# Mutating a minibinder against shikimate kinase

The target was shikimate kinase from Anseongella ginsenosidimutans.

Target sequence: MIGYMGAGKTTLGKPLAQQLALPFIDMDTVLEEREGKTITNLFEELGESGFREKERDILRNGIFPDAFVMATGGGAPCFFDNMDWMNHKGVTMYLRAHPKEIARRLEHEREQRPLLRSIKKEDLEEVIGQRLAVREKFYLQAQLVMENNELTVEQLLEALQSYR

Starting minibinder: QESWFERLVRLFDDEELMLFARIFFRNNPDRELRREFADDMIAAVRRSDISDVRRERLIRRFRAMRAQ

Predicted starting complex, target first:
């Protein structure tokens, strides 16, 4: 499961794993447990280069079940040959979500404060769009690209069955 | 309870946070509104469960923006 934050990797990935009778693995959680630190703290302590090496190491050398569903960190596909490695080891699925949809999900729990009324959803869309433009060339290397406009677990299962 | 700004600090990396701030400043020329935004971001960063290094760096960056 590949995609930007808020693309639905966990929301769809957990039910998908349940339907397949497989473990669900959040790559960021595994990395935090192994290092005893948050992703944010690891990034700050090691810098981006050092963090990405830890990320590659867990992806390549981590101890995982024989079969599982994994949600990757949003940056993991963008570094080294991680996309090539994942494509050779399993089935990769990019949950493609438009910046407008991701921004809508982030806005959902916004407080009712005067300052927050001055923040427009278009501002979040712009941040997400600019960051996604850099990353999406890596995400599109996935074997399955799913347009996540109200995507369902059943649609993910159908795509996986068709691919196999 | 986590405020919306604290949630953004948790979810965005430093480049995304600073890009968001620059876009907000671009779209809102009112200096008092920009200062209020910067102060609220600083407060959220102080309350966030992040490294001391990241906290200090983000506060310094938002203070520099506030001075503009």

All structures and binding outcomes here were predicted by computer, and none was measured.

1. The first variant combined F20I, R26Y, E36I and S51H, and it was a poorer predicted binder than the starting design. Neither sequence settled into a reliable pose on the target, so there were no contacts to explain the difference. The starting design remained the incumbent.

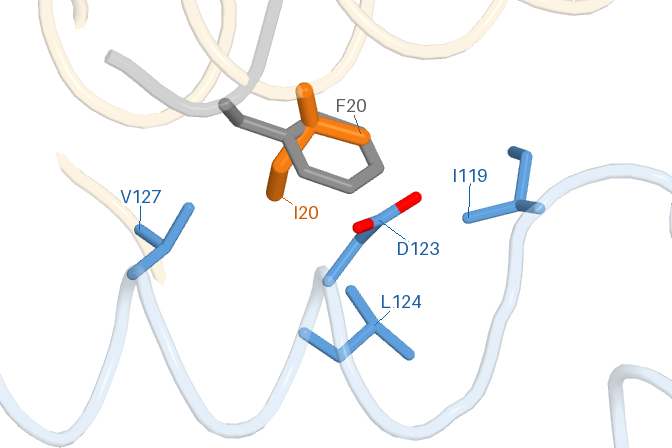
Binder mutation F20I near target I119, D123, L124 and V127, with the old side chain in gray, the new one in orange and target residues in blue. Each close-up shows one of several predicted models, with close polar atoms joined by dashes; the text goes by what most predictions agree on, which may be fewer bonds.

2. With W4F and D40E, the next variant outperformed the starting design in silico and became the incumbent. A credible pose now appeared. In the binder's first helix, F4 rested against target H108, I119 and L124. In its third, E40 formed a salt bridge with target R113 and lay against L115. Glutamate's extra carbon may have helped it reach both, though either mutation could have driven the gain.

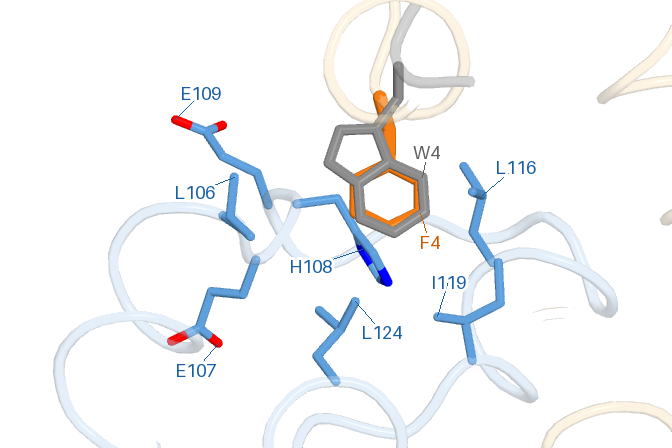
W4F, with target residues including H108, L116, I119 and L124.

3. L33E and S51D made a far poorer predicted binder, which was discarded. Binder L33, in helix 3, had packed against target L115 and S118, while the loop residue S51 only grazed target N41 and E44. The variant had no dependable pose. Putting a charge against a leucine was probably costly, and a new acid near E44 may have added repulsion.

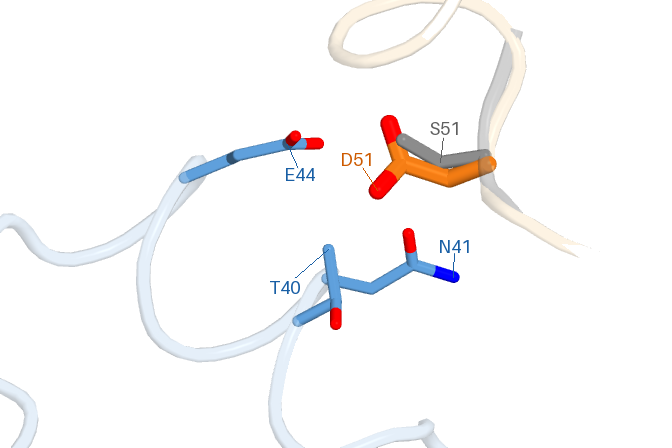
S51D near target T40, N41 and E44, with the variant overlaid on the incumbent's pose.

4. A variant carrying L19M, E36A, R54S and A64E outperformed the incumbent in silico by a wide margin and replaced it. In binder helix 2, M19 kept the leucine's contacts with target V127 and Q130. A36 gave up a salt bridge to target R113, and S54 and E64, in helix 4, made only glancing contacts.

The larger change was a shift in pose. Binder F4 gained packing against target L106 and L116, and binder R7 hydrogen-bonded to the backbone of target R105, while binder L11 and F12 left target M5. The new placement may explain the gain, but no single mutation could be credited.

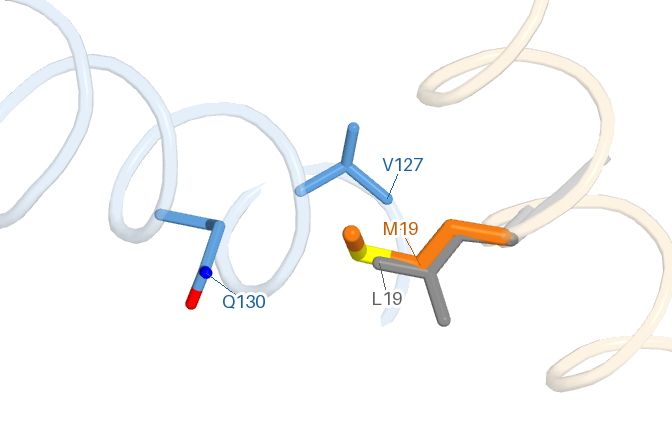
L19M beside target V127 and Q130, with the old binder overlaid on the new pose.

5. Next came L11I and V53A, which gave a better predicted binder and a new incumbent. At position 11 of the first helix, leucine had touched target I102, R105 and L106. Isoleucine instead lay against A97, P99 and I102, and its backbone hydrogen-bonded to target R131. Binder F4 also picked up target I102 and R105. Position 53 skimmed target D26 and T29 both before and after, so a better fit for helix 1 seems the likelier explanation.

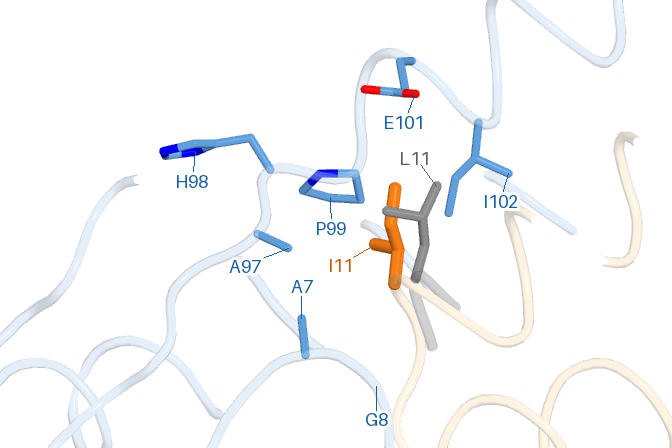
L11I, with target residues including A97, P99 and I102.

6. The pair E15W and R60L underperformed badly in silico and was dropped. Binder E15, in helix 2, had formed salt bridges with target R52 and R135. Tryptophan packed against Q130 and R135 but could not replace that charge pairing. In helix 4, R60 had paired with target E32 and leaned on T38, whereas leucine found no lasting partner. The lost salt bridges at both ends plausibly outweighed the new packing.

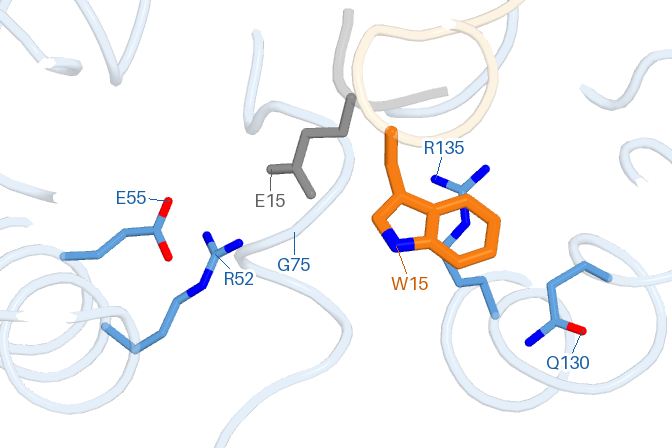
E15W, with target residues including R52, Q130 and R135.

7. D13Q, M19F, F20V and S51Y together produced a much poorer predicted binder, so the incumbent stayed. No reliable pose survived. The binder's loop residue D13 had touched target G74, paired with R135 and hydrogen-bonded to Y139. Binder M19 and F20 had covered a stretch of target including L124 and V127, and the S51 backbone had bonded to that of target K9. Neutralizing the acid, shrinking F20 or adding either aromatic ring could each have done harm.

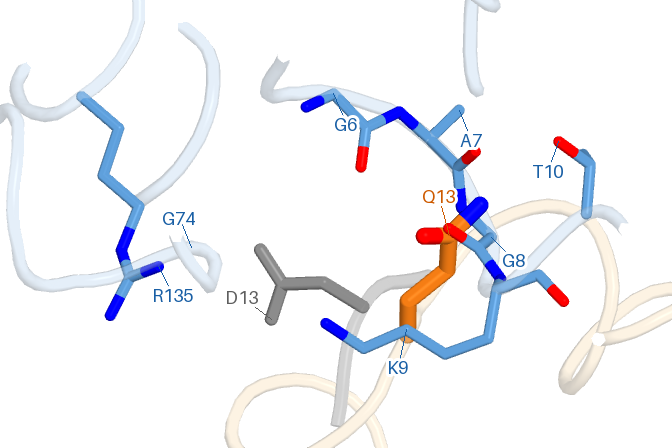
D13Q near target K9, G74 and R135, with the variant overlaid on the incumbent's pose.

8. Combining I11Q with M19Y gave a variant that fell far short of the incumbent in silico and was set aside. It too lacked a trustworthy pose. Glutamine brought a polar amide to the nonpolar patch of target A97, P99 and I102. Tyrosine put a rigid ring where flexible methionine had lain along target E126, V127 and Q130. Both aromatics tried at binder position 19 had now accompanied a lost pose, though always alongside other mutations.

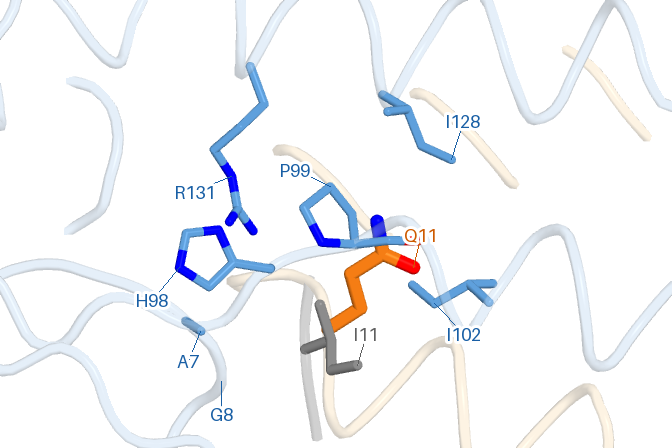
I11Q near target P99, I102 and R131, with the variant overlaid on the incumbent's pose.

9. The I23D and R57E variant was a poorer predicted binder and was not kept. Binder I23, in helix 2, had packed against target D123 and E126. Binder R57, in helix 4, had paired with target D26, hydrogen-bonded to T29 and touched D28 and E32. Both mutations thus put acids beside acids, which may be why the pose moved. D23 found a salt bridge with target R131, but E57 merely brushed target T40, and binder F4 lost target L116 and I119.

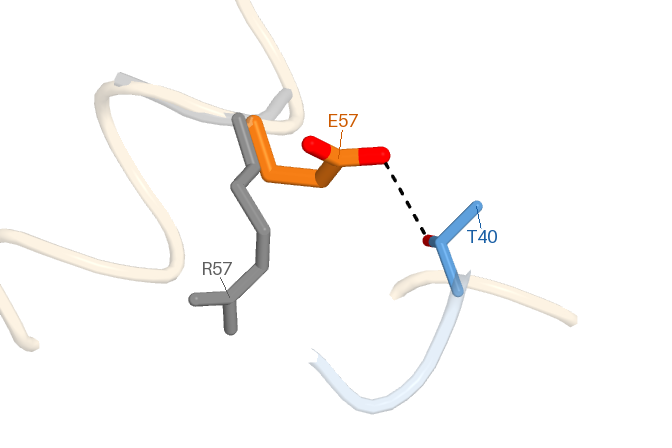
R57E near target T40, with the old binder overlaid on the new pose.

10. Swapping in methionines with F5M and F24M caused a steep underperformance in silico, and the incumbent held. Binder F5, in helix 1, had packed against target L115, L116 and I119, and F24, in helix 2, against S118 and I119. Without them the pose became uncertain. Methionine is also hydrophobic, so this patch may favor the broad, rigid face of a ring.

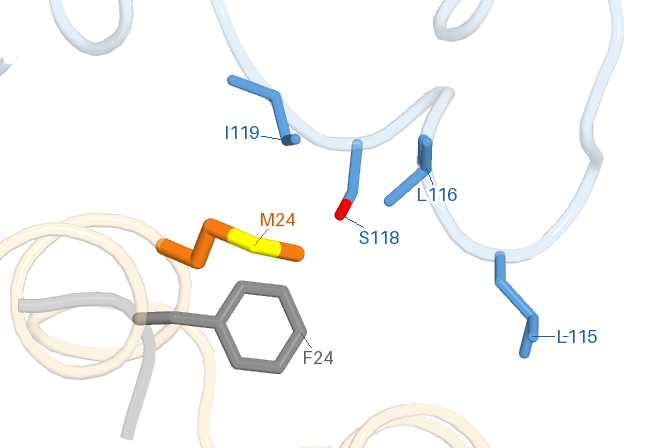
F24M beside target L115, L116, S118 and I119.

11. L17I and N28H yielded a better predicted binder, which took over as the incumbent. In the loop after binder helix 2, H28 preserved the asparagine's hydrogen bond to the backbone of target S118 and added packing against that residue. I17 just reached target K9, where leucine had made no consistent contact. Binder R7 also traded its salt bridge with target E101 for a bond to that residue's backbone, and no longer sat close to the like charge of R105. These small adjustments may have added up.

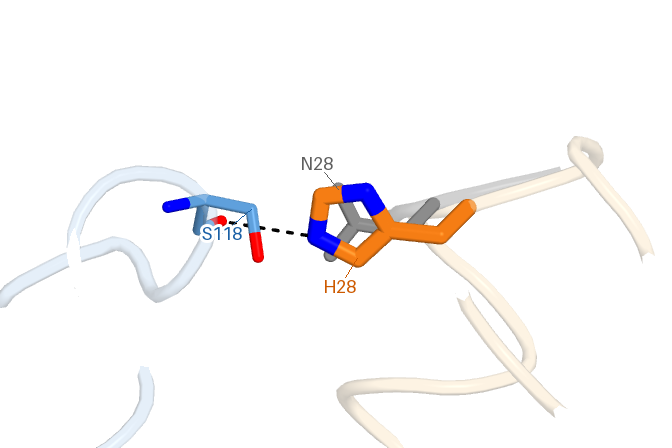
N28H beside target S118.

12. Two conservative mutations, F5L and E15D, underperformed in silico and were left behind. Binder L5 still touched target L116 but lost L115, and its neighbor F4 lost target I119. D15 retained the salt bridges to target R52 and R135. The thinner hydrophobic packing therefore looked the likelier cause, although the shorter acid was not tested alone.

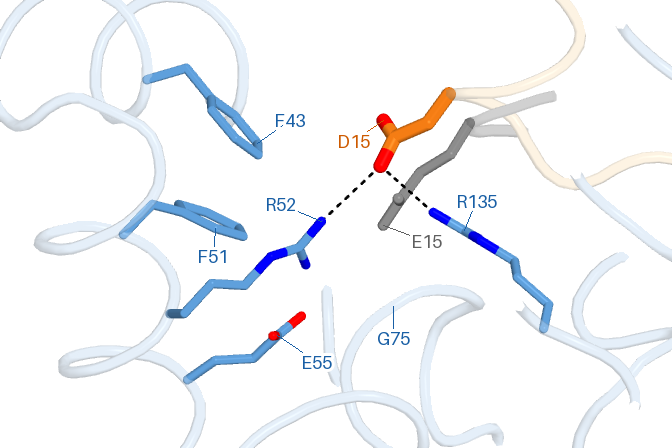
E15D, with target residues including R52, E55 and R135.

13. The variant with F4W, I17L, V45A and S54R was a poorer predicted binder than the incumbent, which stayed in place. Binder W4 still packed against target L106, L116 and I119 and reached L124, but it lost I102. Nearby, binder E2 lost its backbone hydrogen bond to target R105. The residues at 17, 45 and 54 had no stable target contacts. The larger ring may have nudged helix 1 out of place, consistent with the earlier gain that accompanied W4F.

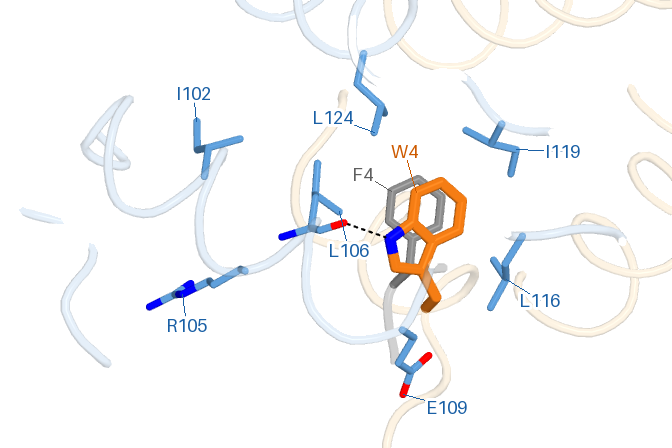
F4W, with target residues including I102, L106, L116, I119 and L124.

14. E15Y with F37L performed far worse in silico and was rejected. The tyrosine gave up the salt bridges to target R52 and R135, settling instead against F43, G47, E48 and F51. Binder L37, in helix 3, sat more firmly on target L115 than phenylalanine had, but the pose shifted and binder F5 lost that same leucine. As with tryptophan, a ring at position 15 appeared to be no substitute for an acid between two arginines.

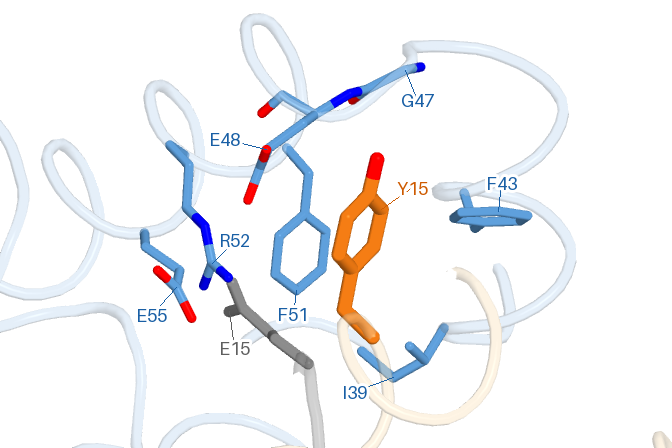
E15Y, with target residues including F43, E48, F51 and R52.

15. S3T and A53R resulted in a poorer predicted binder, and neither was carried forward. Position 3, in the binder's opening loop, stayed at the fringe of target R105 and E109. Binder R53 gained packing against target T29 and a salt bridge with target E33. Binder R7 moved close to the like charge of target R105 again but also regained its salt bridge with E101, so the contacts offered no clear explanation.

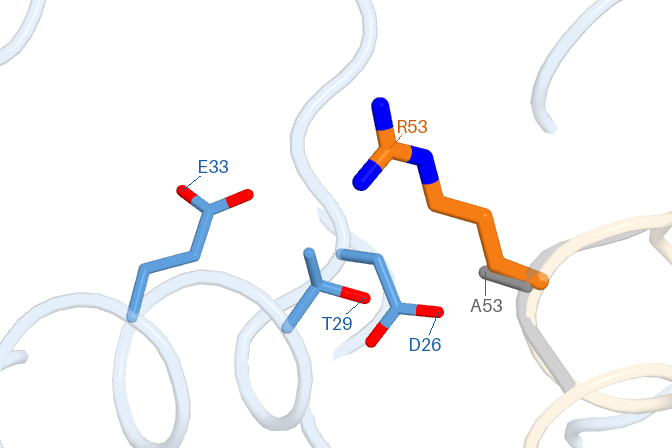
A53R beside target D26, T29 and E33.

16. Introducing E16I and I23K into helix 2 made a much poorer predicted binder, leaving the incumbent unchanged. The variant could not be placed with confidence. Binder E16 had packed against target V127 and R131 and formed a salt bridge with the latter, which isoleucine cannot do. Lysine might seem suited to target D123 and E126, but both charges tried at binder position 23 came in poorer variants, hinting that the isoleucine's packing mattered more.

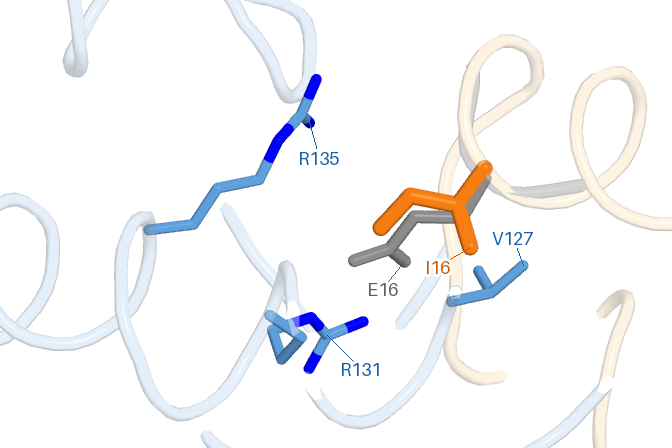
E16I near target V127, R131 and R135, with the variant overlaid on the incumbent's pose.

17. With E2Y and I11W, the design underperformed heavily in silico and was not adopted. Binder Y2 kept the backbone hydrogen bond to target R105. W11 held the isoleucine's contacts and added target H98 and N149. However, binder R7 lost its packing on target I102, and binder V9 lost its backbone bond to target K9. The bulky ring may have won its extra contacts by displacing its neighbors.

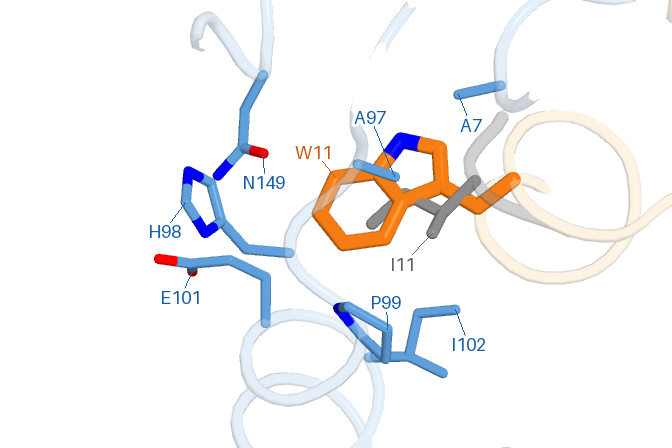
I11W, with target residues including A97, H98, P99, I102 and N149.

18. F12E and I50T gave a far poorer predicted binder, and the incumbent stood. Binder F12, in the loop after helix 1, had packed among target I102, L124, V127 and I128, with its backbone bonded to target K9. Binder I50, in another loop, had rested on that lysine. The variant had no convincing pose, most plausibly because a charge is costly in such a hydrophobic pocket, though the more polar threonine may have contributed.

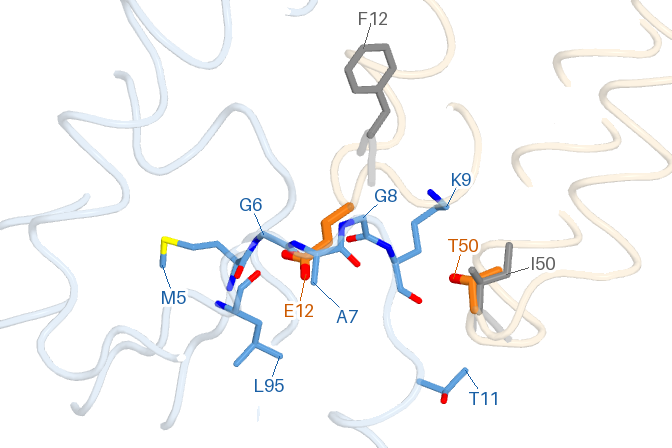
F12E and I50T near target M5, K9, T11 and L95, with the variant overlaid on the incumbent's pose.

The best design overall was variant 11, which carried W4F, L11I, L17I, L19M, N28H, E36A, D40E, V53A, R54S and A64E. It was a far better predicted binder than the starting design, and its interface was modelled with confidence.

Final minibinder: QESFFERLVRIFDDEEIMMFARIFFRNHPDRELRRAFADEMIAAVRRSDISDASRERLIRRFREMRAQ

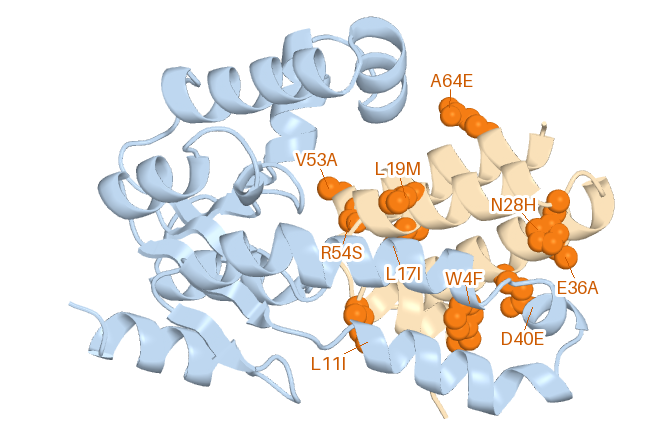
The final complex, with the target in pale blue, the binder in pale orange and side chains that differ from the start as orange spheres.

Every variant combined mutations, so preferences at single positions remain inferences. The predictions favored broad hydrophobic coverage of target I102, L106, L115, L116, I119, L124, V127 and I128. Binder phenylalanines at 4, 5, 12, 20 and 24 supplied most of it, supported by L33, I23 and a flexible M19. A compact isoleucine at binder position 11 suited the patch around target A97 and P99, and histidine at 28 offered target S118 both a hydrogen bond and packing.

The predictions also favored matched charges. Acids at binder positions 13, 15 and 16 met target R135, R52 and R131, while binder E40 paired with target R113. Arginines at binder positions 57 and 60 faced target D26 and E32.

They argued against charged or polar side chains at the binder's packing positions, against replacing its phenylalanines with smaller or more flexible residues, and against removing or reversing those paired charges. Extra bulk also fared poorly, whether tryptophan at 4 or 11 or an aromatic ring at 15 or 19. In these models, a new contact was seldom worth disturbing the ones already in place.